# Designing a Minibinder for a Hexamita Oxidase-Family Domain

## The target and its site

The target is a pyridoxamine 5'-phosphate oxidase N-terminal domain-containing protein from Hexamita inflata; the sequence used here may be one domain of it. The binder is a minibinder of 89 residues.

Target sequence: MSHWSTLKHLAQKYPITTMCHMDINGYPHMNLMHILESDKLGRFVISISKSSQKYQEIKGNKKGSWTIGSLLGEHAELSGDVEVLEFCPENEALFKEVWSEVLTRYGQEQMSAERVLLVMNVRDIKIISIQNKVVQQVKVQ

The site mixes several surfaces. Target residues His9, Gln12 and Lys13 lie on a helix, followed by Tyr14 and Pro15 in a loop. Strand residues Ile16, Leu32, Met33 and His34 offer mostly nonpolar surface, while Ser47, Ile48 and Ser49 form another strand. Lys54, Arg105 and Arg115 bring positive charge, and Tyr106 an aromatic ring.

Starting design: MSEEELLRALAGAIYTALSVLASPDEPPDPDETLEKVKEKLRPLMKSSSPDAREYAREVMEQIENGPDLERMQEIEWDVMQLAEKKANS

Predicted starting complex, target first:
Amino acid sequence: MSHWSTLKHLAQKYPITTMCHMDINGYPHMNLMHILESDKLGRFVISISKSSQKYQEIKGNKKGSWTIGSLLGEHAELSGDVEVLEFCPENEALFKEVWSEVLTRYGQEQMSAERVLLVMNVRDIKIISIQNKVVQQVKVQ
Amino acid sequence: MSEEELLRALAGAIYTALSVLASPDEPPDPDETLEKVKEKLRPLMKSSSPDAREYAREVMEQIENGPDLERMQEIEWDVMQLAEKKANS
């Protein structure tokens, strides 16, 4: 079973994730965020507002960590470098895929032009099963 | 509306509520957004689908009385699974 398929299942069941990013002074901050996915890229996606302070902070320091899954069950920590993707012709296909899936699943409105997408270039994945007391570490490179 | 459509509309309302409850500093005014969610829930609470009615009532109670985000995620998942089941029957 691929890591993508397993992690995608967890994210669909538990879509609220903890996102850790670094502030301008280099201190970490954690936020709860709604996680999304792109099947075409095999990647998770988080949307944030351009008006948020974290937008500027993430552009200034890409290092981050996202959790996926349940604290009481199986979850994963993704660590890596976060890229901020603006809406533009180069990113149009990704934006359409992400928000088309949200619209199809939930009947929700298209995303606001005031939002950007965060995508992680994953370096490490740690998968934790609390019920089985197992921790697995996978490097993605 | 079909039962599938009612359940998907409910899942969408829960999705929106989860987003503003989890990240109140991200969306526009979270109180305004939650009022829009309540407006979507009210007709679902009176719909022909017993499952949509029961889950919509629980979600409304969560929003009004103090949300449990893990429970709301469980409801969203259950509602989506029911909607998929109805789509395939």

In the starting design, helix 1, the loop after it and helix 4 make the contacts. On helix 1, Tyr15 packs on the target's His34, Leu36, Val102 and Tyr106, while Leu18 and Ala22 cover Ile16. In the loop, Ser23 and Glu26 hydrogen-bond to target backbone. On helix 4, Gln73, Glu76 and Trp77 reach Ile16, Tyr106 and the His9 helix.

Every structure and every binding outcome below is computed, not measured. Each mutant carries two changes to the best design so far, so the two share any effect.

## Arginine in place of Ser23, aspartate in place of Glu26

With arginine in place of Ser23 and aspartate in place of Glu26, predicted binding is weaker, and the starting design remains the best so far. Both residues sit in the loop after helix 1. Ser23 hydrogen-bonds to the backbone of the target's Leu32; Arg23 lies against Met33 instead. Glu26 bonds to the backbone of Ser49 and forms a salt bridge with Lys54, whereas Asp26 only grazes Lys54. Aspartate keeps the charge but is shorter, which may explain the lost reach.

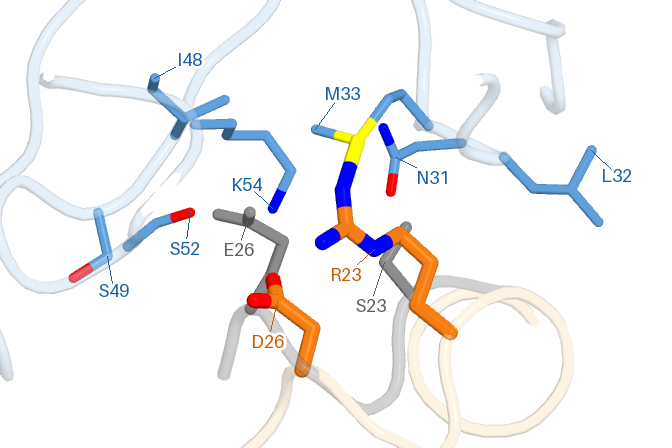
Arginine in place of Ser23 and aspartate in place of Glu26, near target residues Leu32, Met33, Ser49 and Lys54, with old side chains gray, new ones orange and the target's residues blue. Here and below, any dashes link polar atoms that lie close in one sampled model; the text goes by what most predictions agree on, which may be fewer bonds.

## Aspartate in place of Glu70, histidine in place of Trp77

This mutant has aspartate in place of Glu70 and histidine in place of Trp77, both on helix 4. Computed binding goes down, and the best design so far stands. Glu70 makes only slight contact with the target's Ser70 and Leu72, but Trp77 packs on His9, Gln12 and Lys13. The model gives no reliable placement for either new side chain. Histidine is smaller than tryptophan, so it probably covers less of that helix.

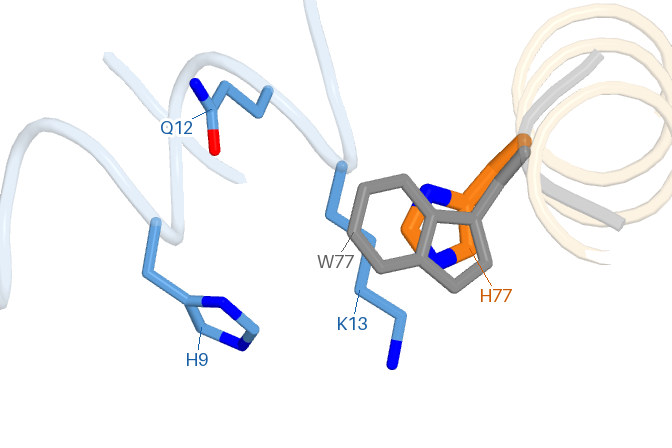
Histidine in place of Trp77, beside target residues His9, Gln12 and Lys13.

## Alanine in place of Arg8, glutamate in place of Ala22

Alanine in place of Arg8 and glutamate in place of Ala22, both on helix 1, leave predicted binding far weaker. The best design so far is unchanged. Arg8 lightly touches the target's Arg105 and Tyr106, while Ala22 packs on Ile16 and Leu32. Neither replacement settles into a trustworthy position. A likely problem is the charge that glutamate brings to a small, nonpolar contact.

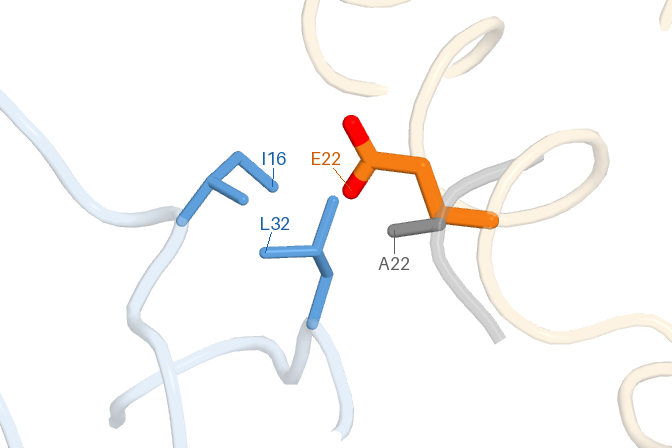
Glutamate in place of Ala22, facing target residues Ile16 and Leu32.

## Leucine in place of Tyr15, arginine in place of Glu26

Here leucine stands in place of Tyr15 and arginine in place of Glu26; computed binding drops sharply, and the mutant is not kept. Tyr15 packs on four target residues, His34, Leu36, Val102 and Tyr106. Glu26 holds its salt bridge with Lys54 and its bond to the backbone of Ser49. The new contacts cannot be read with confidence. Arginine puts positive charge where the target already has Lys54, a plausible source of repulsion.

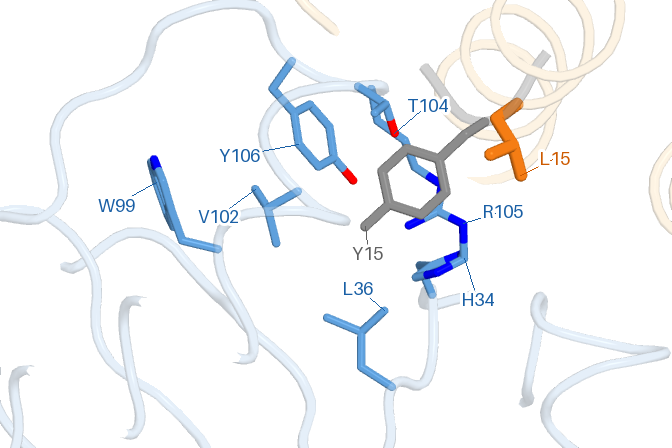
Leucine in place of Tyr15, near target residues His34, Leu36, Val102 and Tyr106.

## Methionine in place of Tyr15, arginine in place of Glu76

With methionine in place of Tyr15 and arginine in place of Glu76, predicted binding is stronger, and this mutant becomes the best design so far. Met15 packs on the target's Pro15 and His34. On helix 4, Glu76 gives up its hydrogen bond and packing with Tyr106, and Arg76 bonds to the backbone of Gln12 instead. The whole pose shifts, bringing the binder's Pro28 onto Tyr106. The contacts are exchanged rather than plainly increased, so they do not fully explain the gain.

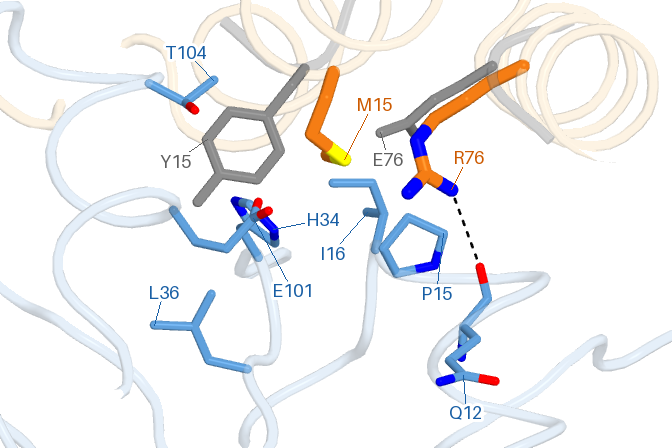
Methionine in place of Tyr15 and arginine in place of Glu76, with target residues Gln12, Pro15 and His34.

## Glutamine in place of Val20, methionine in place of Arg76

Glutamine in place of Val20 and methionine in place of Arg76 make predicted binding much weaker, so the best design so far stays. On helix 1, Val20 packs on the target's Arg105; Gln20 holds no lasting contact. Met76 packs on Pro15 and Tyr106 but lacks arginine's hydrogen bond to the backbone of Gln12. In the loop, Glu26 loses its bond to the backbone of Ser49, and Pro27 and Pro28 lose their packing. The lost polar contacts may outweigh the new nonpolar ones.

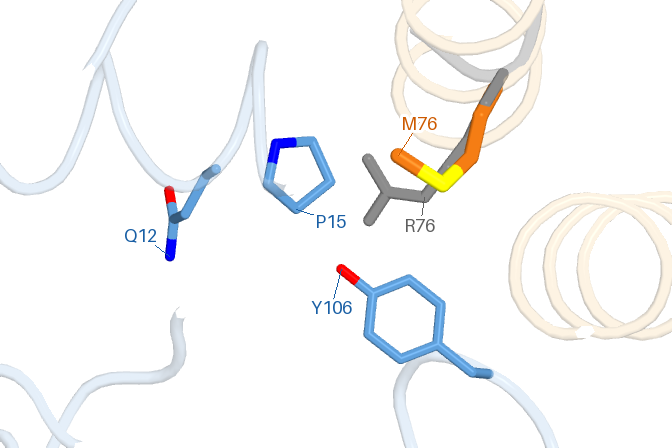
Methionine in place of Arg76, near target residues Gln12, Pro15 and Tyr106.

## Serine in place of Pro27, phenylalanine in place of Arg76

This mutant carries serine in place of Pro27 and phenylalanine in place of Arg76. Computed binding goes down, and the change is not carried forward. Pro27, in the loop, packs on the target's Ser49, while Ser27 keeps no stable contact. Phe76 just brushes Gln12, without arginine's hydrogen bond. Asp25 gains a salt bridge with Lys54, and Glu26 gains packing on Met33 and Ile48, but Pro28 leaves Tyr106. Phenylalanine's nonpolar ring probably cannot replace the polar contact at Gln12.

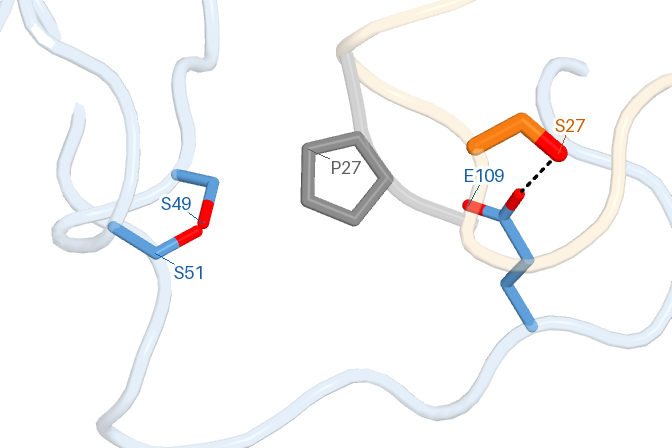
Serine in place of Pro27, near target residue Ser49.

## Methionine in place of Leu69, aspartate in place of Glu70

Methionine in place of Leu69 and aspartate in place of Glu70 weaken predicted binding, leaving the best design so far in place. Both positions are at the start of the helix 4 contact region. Leu69 lightly touches the target's Leu32, and Met69 lightly touches Ile16. Glu70 skims Leu72; Asp70, one carbon shorter, holds nothing steadily, perhaps for lack of reach. Around them, Asp25 and Glu26 gain contacts while Pro27 and Pro28 lose theirs.

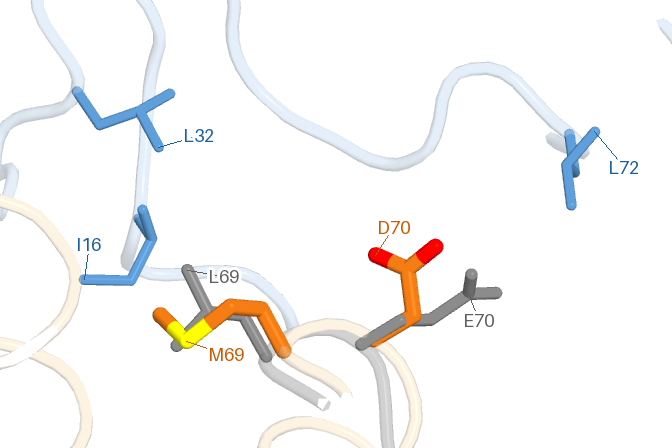
Methionine in place of Leu69 and aspartate in place of Glu70, near target residues Ile16, Leu32 and Leu72.

## Histidine in place of Gln62, lysine in place of Glu84

With histidine in place of Gln62 on helix 3 and lysine in place of Glu84 on helix 4, computed binding goes up, and this mutant is the new best design so far. Neither position has a steady target contact before or after. Elsewhere, Glu26 gains packing on the target's Met33 and Tyr106, while Pro27 leaves Ser49 and Pro28 leaves Tyr106. These contacts do not explain the improvement.

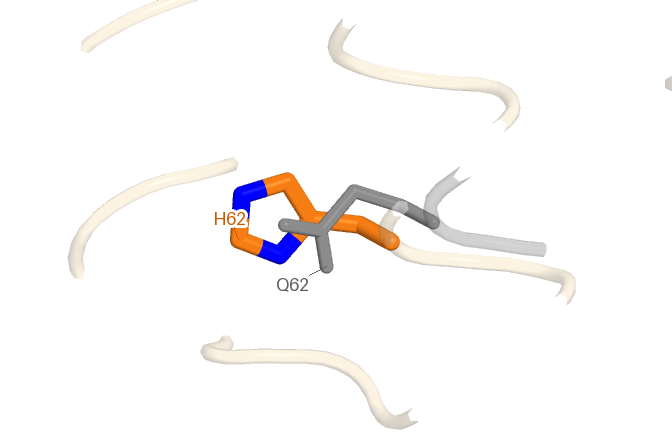
Histidine in place of Gln62, with no target residue close enough to be drawn.

## Asparagine in place of Glu26, methionine in place of Glu74

Asparagine in place of Glu26 and methionine in place of Glu74 bring a large loss in predicted binding, and the best design so far holds. Glu26 now packs on the target's Met33 and Tyr106, bonds to the backbone of Ser49, and forms salt bridges with Lys54 and Arg115. Asn26 is well bonded too, to the backbones of Ser47 and Ser49 and to Arg115, but it is neutral. On helix 4, Met74 packs on Lys13 and Tyr14 without glutamate's hydrogen bond to Tyr14. The missing negative charge at position 26 is a reasonable suspect.

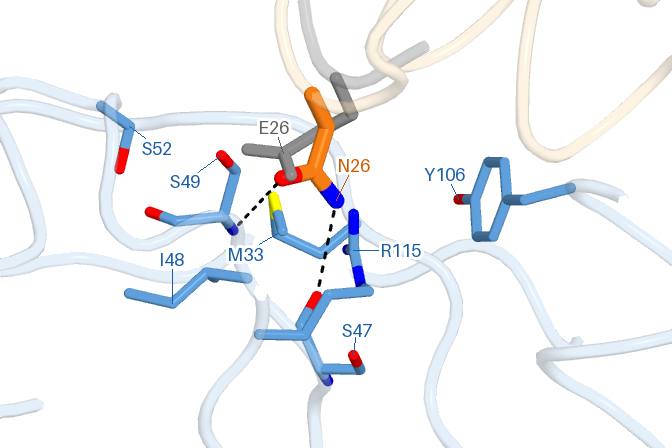
Asparagine in place of Glu26, among target residues Ser47, Ser49, Tyr106 and Arg115.

## Serine in place of Pro28, serine in place of Glu70

Serine replaces both Pro28 and Glu70, and computed binding is weaker; the mutant is set aside. In the loop, position 28 has only faint contact with the target either way. On helix 4, Glu70 packs on Tyr14 and Leu72 and hydrogen-bonds to the target's Ser70, all of which disappears with Ser70 in the binder. The neighboring Glu74 also loses its bond and packing with Tyr14. Serine is probably too short to reach across as glutamate does.

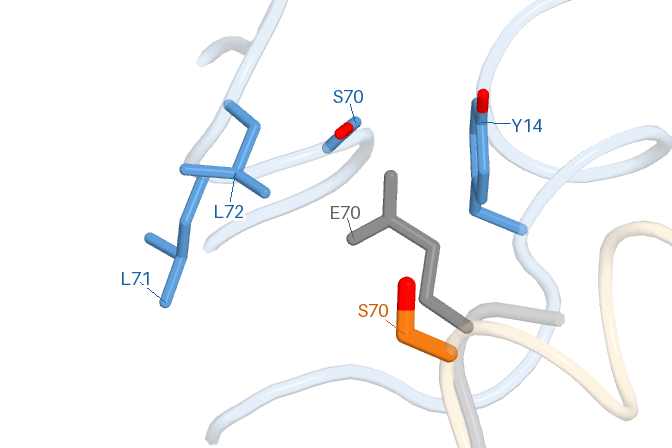
Serine in place of Glu70, near target residues Tyr14, Ser70 and Leu72.

## Glutamine in place of Glu26, leucine in place of Gln73

With glutamine in place of Glu26 and leucine in place of Gln73, predicted binding falls by a wide margin, and nothing is carried forward. Glu26 has its salt bridges with the target's Lys54 and Arg115. Gln73, on helix 4, packs on Tyr14, Pro15 and Ile16 and bonds to the backbone of Ile16. Neither new side chain has a dependable modelled position. Glutamine is close to glutamate in size but uncharged, so it cannot form the salt bridges.

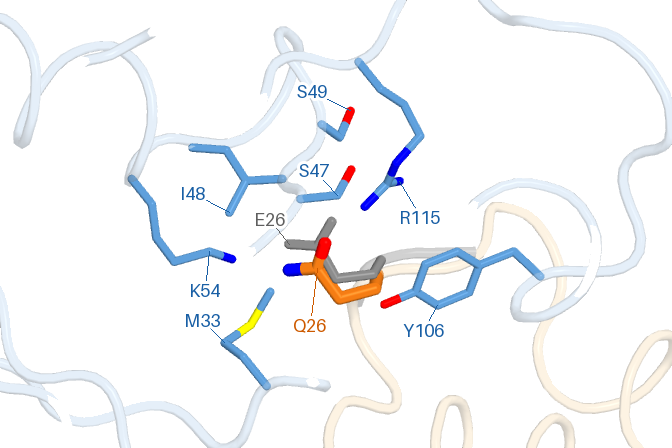
Glutamine in place of Glu26, laid onto the earlier design's pose, near target residues Ser49, Lys54 and Arg115.

## Tryptophan in place of Leu18, lysine in place of Glu74

Tryptophan in place of Leu18 and lysine in place of Glu74 cause a large drop in computed binding. The best design so far remains. Leu18, on helix 1, packs on the target's Ile16, and Glu74, on helix 4, bonds to and packs on Tyr14. How the replacements would sit is unclear. Tryptophan is much larger than leucine and may not fit the space at Ile16.

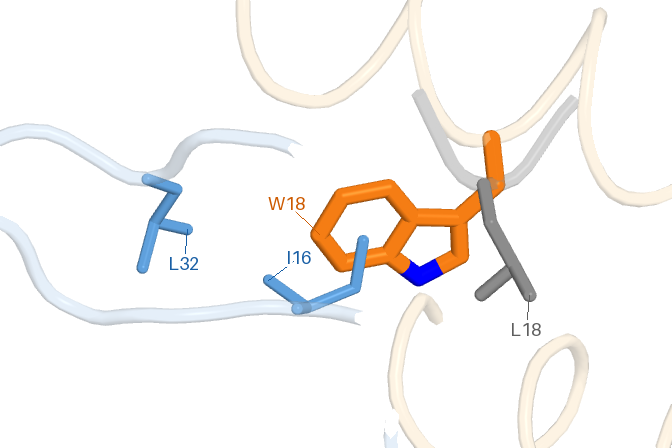
Tryptophan in place of Leu18, near target residues Ile16 and Leu32.

## Threonine in place of Met15, aspartate in place of Glu74

This mutant places threonine at Met15 and aspartate at Glu74, and predicted binding is weaker, so it is not kept. On helix 1, Met15 packs on the target's Pro15 and His34; Thr15 only skims His34. On helix 4, Asp74 keeps the hydrogen bond to Tyr14 but loses the packing. Both new side chains are shorter, which fits the thinner contact.

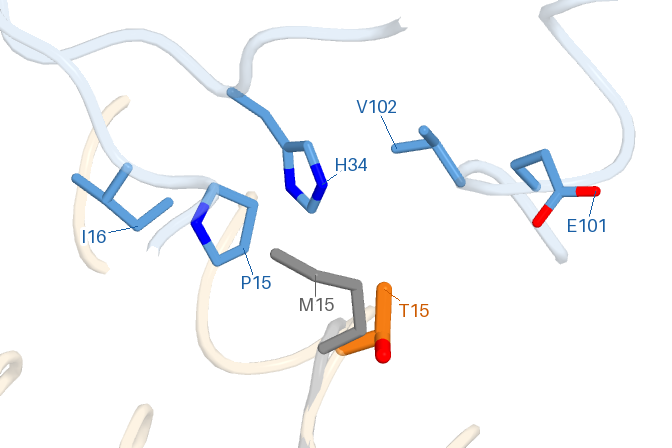
Threonine in place of Met15, near target residues Pro15, Ile16 and His34.

## Isoleucine in place of Ser23, glutamine in place of Trp77

Isoleucine in place of Ser23 and glutamine in place of Trp77 leave computed binding far weaker, and the best design so far is retained. Ser23 hydrogen-bonds to the backbone of the target's Leu32, and Trp77 packs on His9, Gln12 and Lys13. The new arrangement is too uncertain to interpret in detail. Still, isoleucine's side chain cannot hydrogen-bond, and glutamine lacks an aromatic surface.

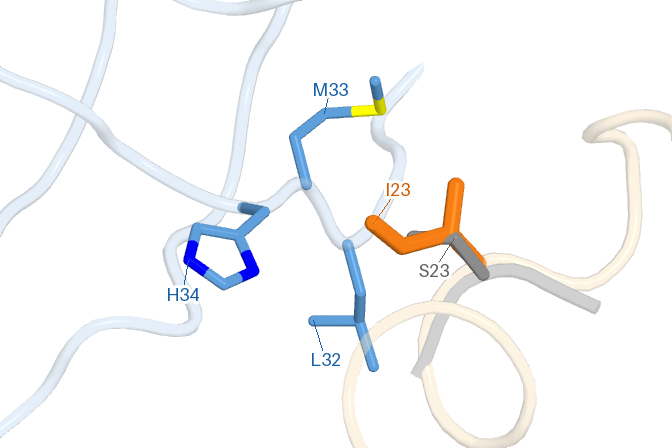
Isoleucine in place of Ser23, near target residues Leu32, Met33 and His34.

## Asparagine in place of Ser23, aspartate in place of Glu74

With asparagine in place of Ser23 and aspartate in place of Glu74, computed binding goes down; the best design so far does not change. Asn23 keeps the hydrogen bond to the backbone of the target's Leu32. Asp74 keeps its bond to Tyr14 but not the packing on it. That lost packing may contribute, though asparagine's extra bulk could matter as well.

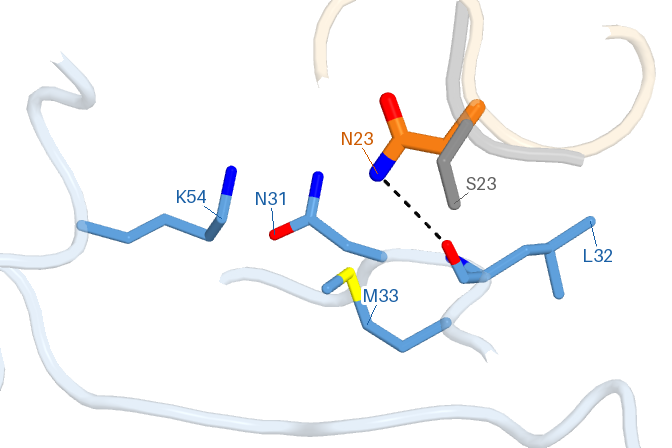
Asparagine in place of Ser23, near target residues Asn31, Leu32 and Met33.

## Arginine in place of Leu18, lysine in place of Leu69

Arginine in place of Leu18 and lysine in place of Leu69 make predicted binding much weaker, and the mutant is dropped. Leu18 packs on the target's Ile16 from helix 1, and Leu69 lightly touches Leu32 from helix 4. The model cannot place the new side chains reliably. Two positive charges beside nonpolar residues are the likely difficulty.

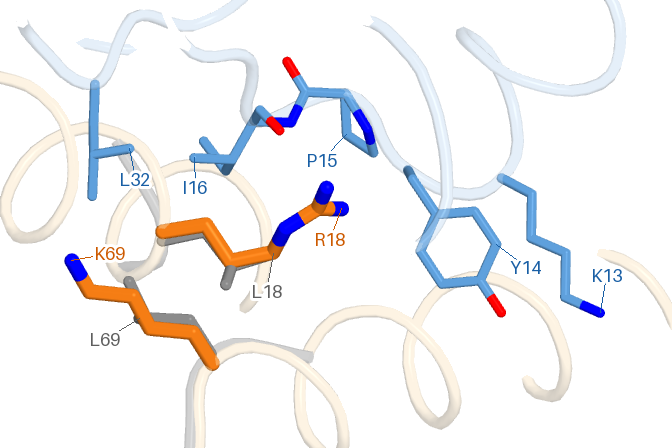
Arginine in place of Leu18 and lysine in place of Leu69, laid onto the earlier design's pose, near target residues Ile16 and Leu32.

## Tyrosine in place of Met15, glutamate in place of Arg76

Tyrosine in place of Met15 and glutamate in place of Arg76 restore the starting residues at both positions, and predicted binding becomes far weaker. The best design so far stands. Tyr15 packs on the target's His34, Leu103 and Tyr106, and Glu76 bonds to and packs on Tyr106, but the bond to the backbone of Gln12 is gone. The pose shifts: Thr16 loses its bond to the backbone of Thr104, and Ser19 its contacts with His34 and Arg105. The new aromatic contacts apparently do not repay these losses.

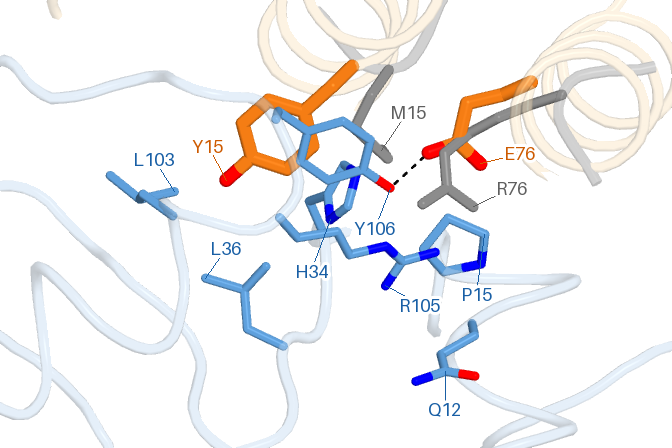
Tyrosine in place of Met15 and glutamate in place of Arg76, near target residues Gln12, His34, Leu103 and Tyr106.

## Alanine in place of Ser19, isoleucine in place of Pro27

With alanine in place of Ser19 and isoleucine in place of Pro27, predicted binding is stronger, and this mutant becomes the best design so far. On helix 1, Ser19 bonds to the target's His34 and packs on Arg105 and Tyr106; Ala19 keeps only the packing on Arg105. In the loop, Pro27 packs on Tyr106, and Ile27 packs on both Arg105 and Tyr106. Thr16 trades its bond to the backbone of Thr104 for packing on Arg105. Isoleucine's larger nonpolar contact may help, but the pair is not separated.

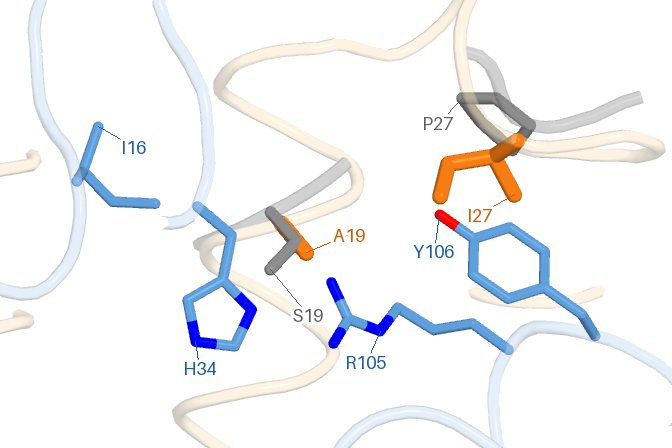
Alanine in place of Ser19 and isoleucine in place of Pro27, near target residues His34, Arg105 and Tyr106.

## The final design

That last mutant is the best overall, with predicted binding far stronger than the starting design's and a confidently modelled interface. It carries six changes: Met15, Ala19, Ile27, His62, Arg76 and Lys84.

Final design: MSEEELLRALAGAIMTALAVLASPDEIPDPDETLEKVKEKLRPLMKSSSPDAREYAREVMEHIENGPDLERMQEIRWDVMQLAKKKANS

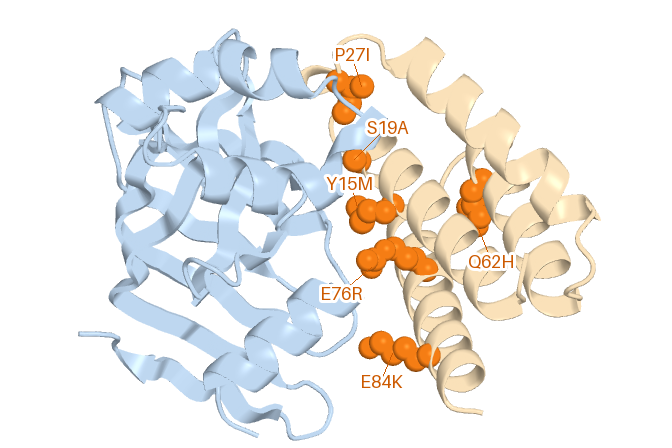
The whole final complex, with the target pale blue, the binder pale orange and the side chains that differ from the start shown as orange spheres.

## What this target wants from a binder

The predictions favor a negative charge at binder position 26, long enough to reach the target's Lys54, Arg115 and the backbone of Ser49. Aspartate, arginine, asparagine and glutamine all come with weaker predicted binding, though always beside a second change. Position 23 favors a small polar side chain that bonds to the backbone of Leu32; asparagine keeps that bond and still fares worse in its pair.

On helix 1, Leu18 and Ala22 suit the nonpolar patch at Ile16 and Leu32, where charge or a bulky ring is best avoided. Position 15 favors methionine over tyrosine when paired with Arg76, while threonine appears too small.

On helix 4, the predictions favor tryptophan at 77, against His9, Gln12 and Lys13, and arginine at 76, bonded to the backbone of Gln12. Glutamate at 70 and 74 suits Tyr14 and its surroundings better than the shorter or differently charged side chains tried. Gln73 is worth keeping for its bond to the backbone of Ile16, though its one test is shared with a change at 26.

Near Arg105 and Tyr106, isoleucine at 27 and alanine at 19 are favored as a pair. The gain from His62 and Lys84, far from the target, remains unexplained and is no general rule.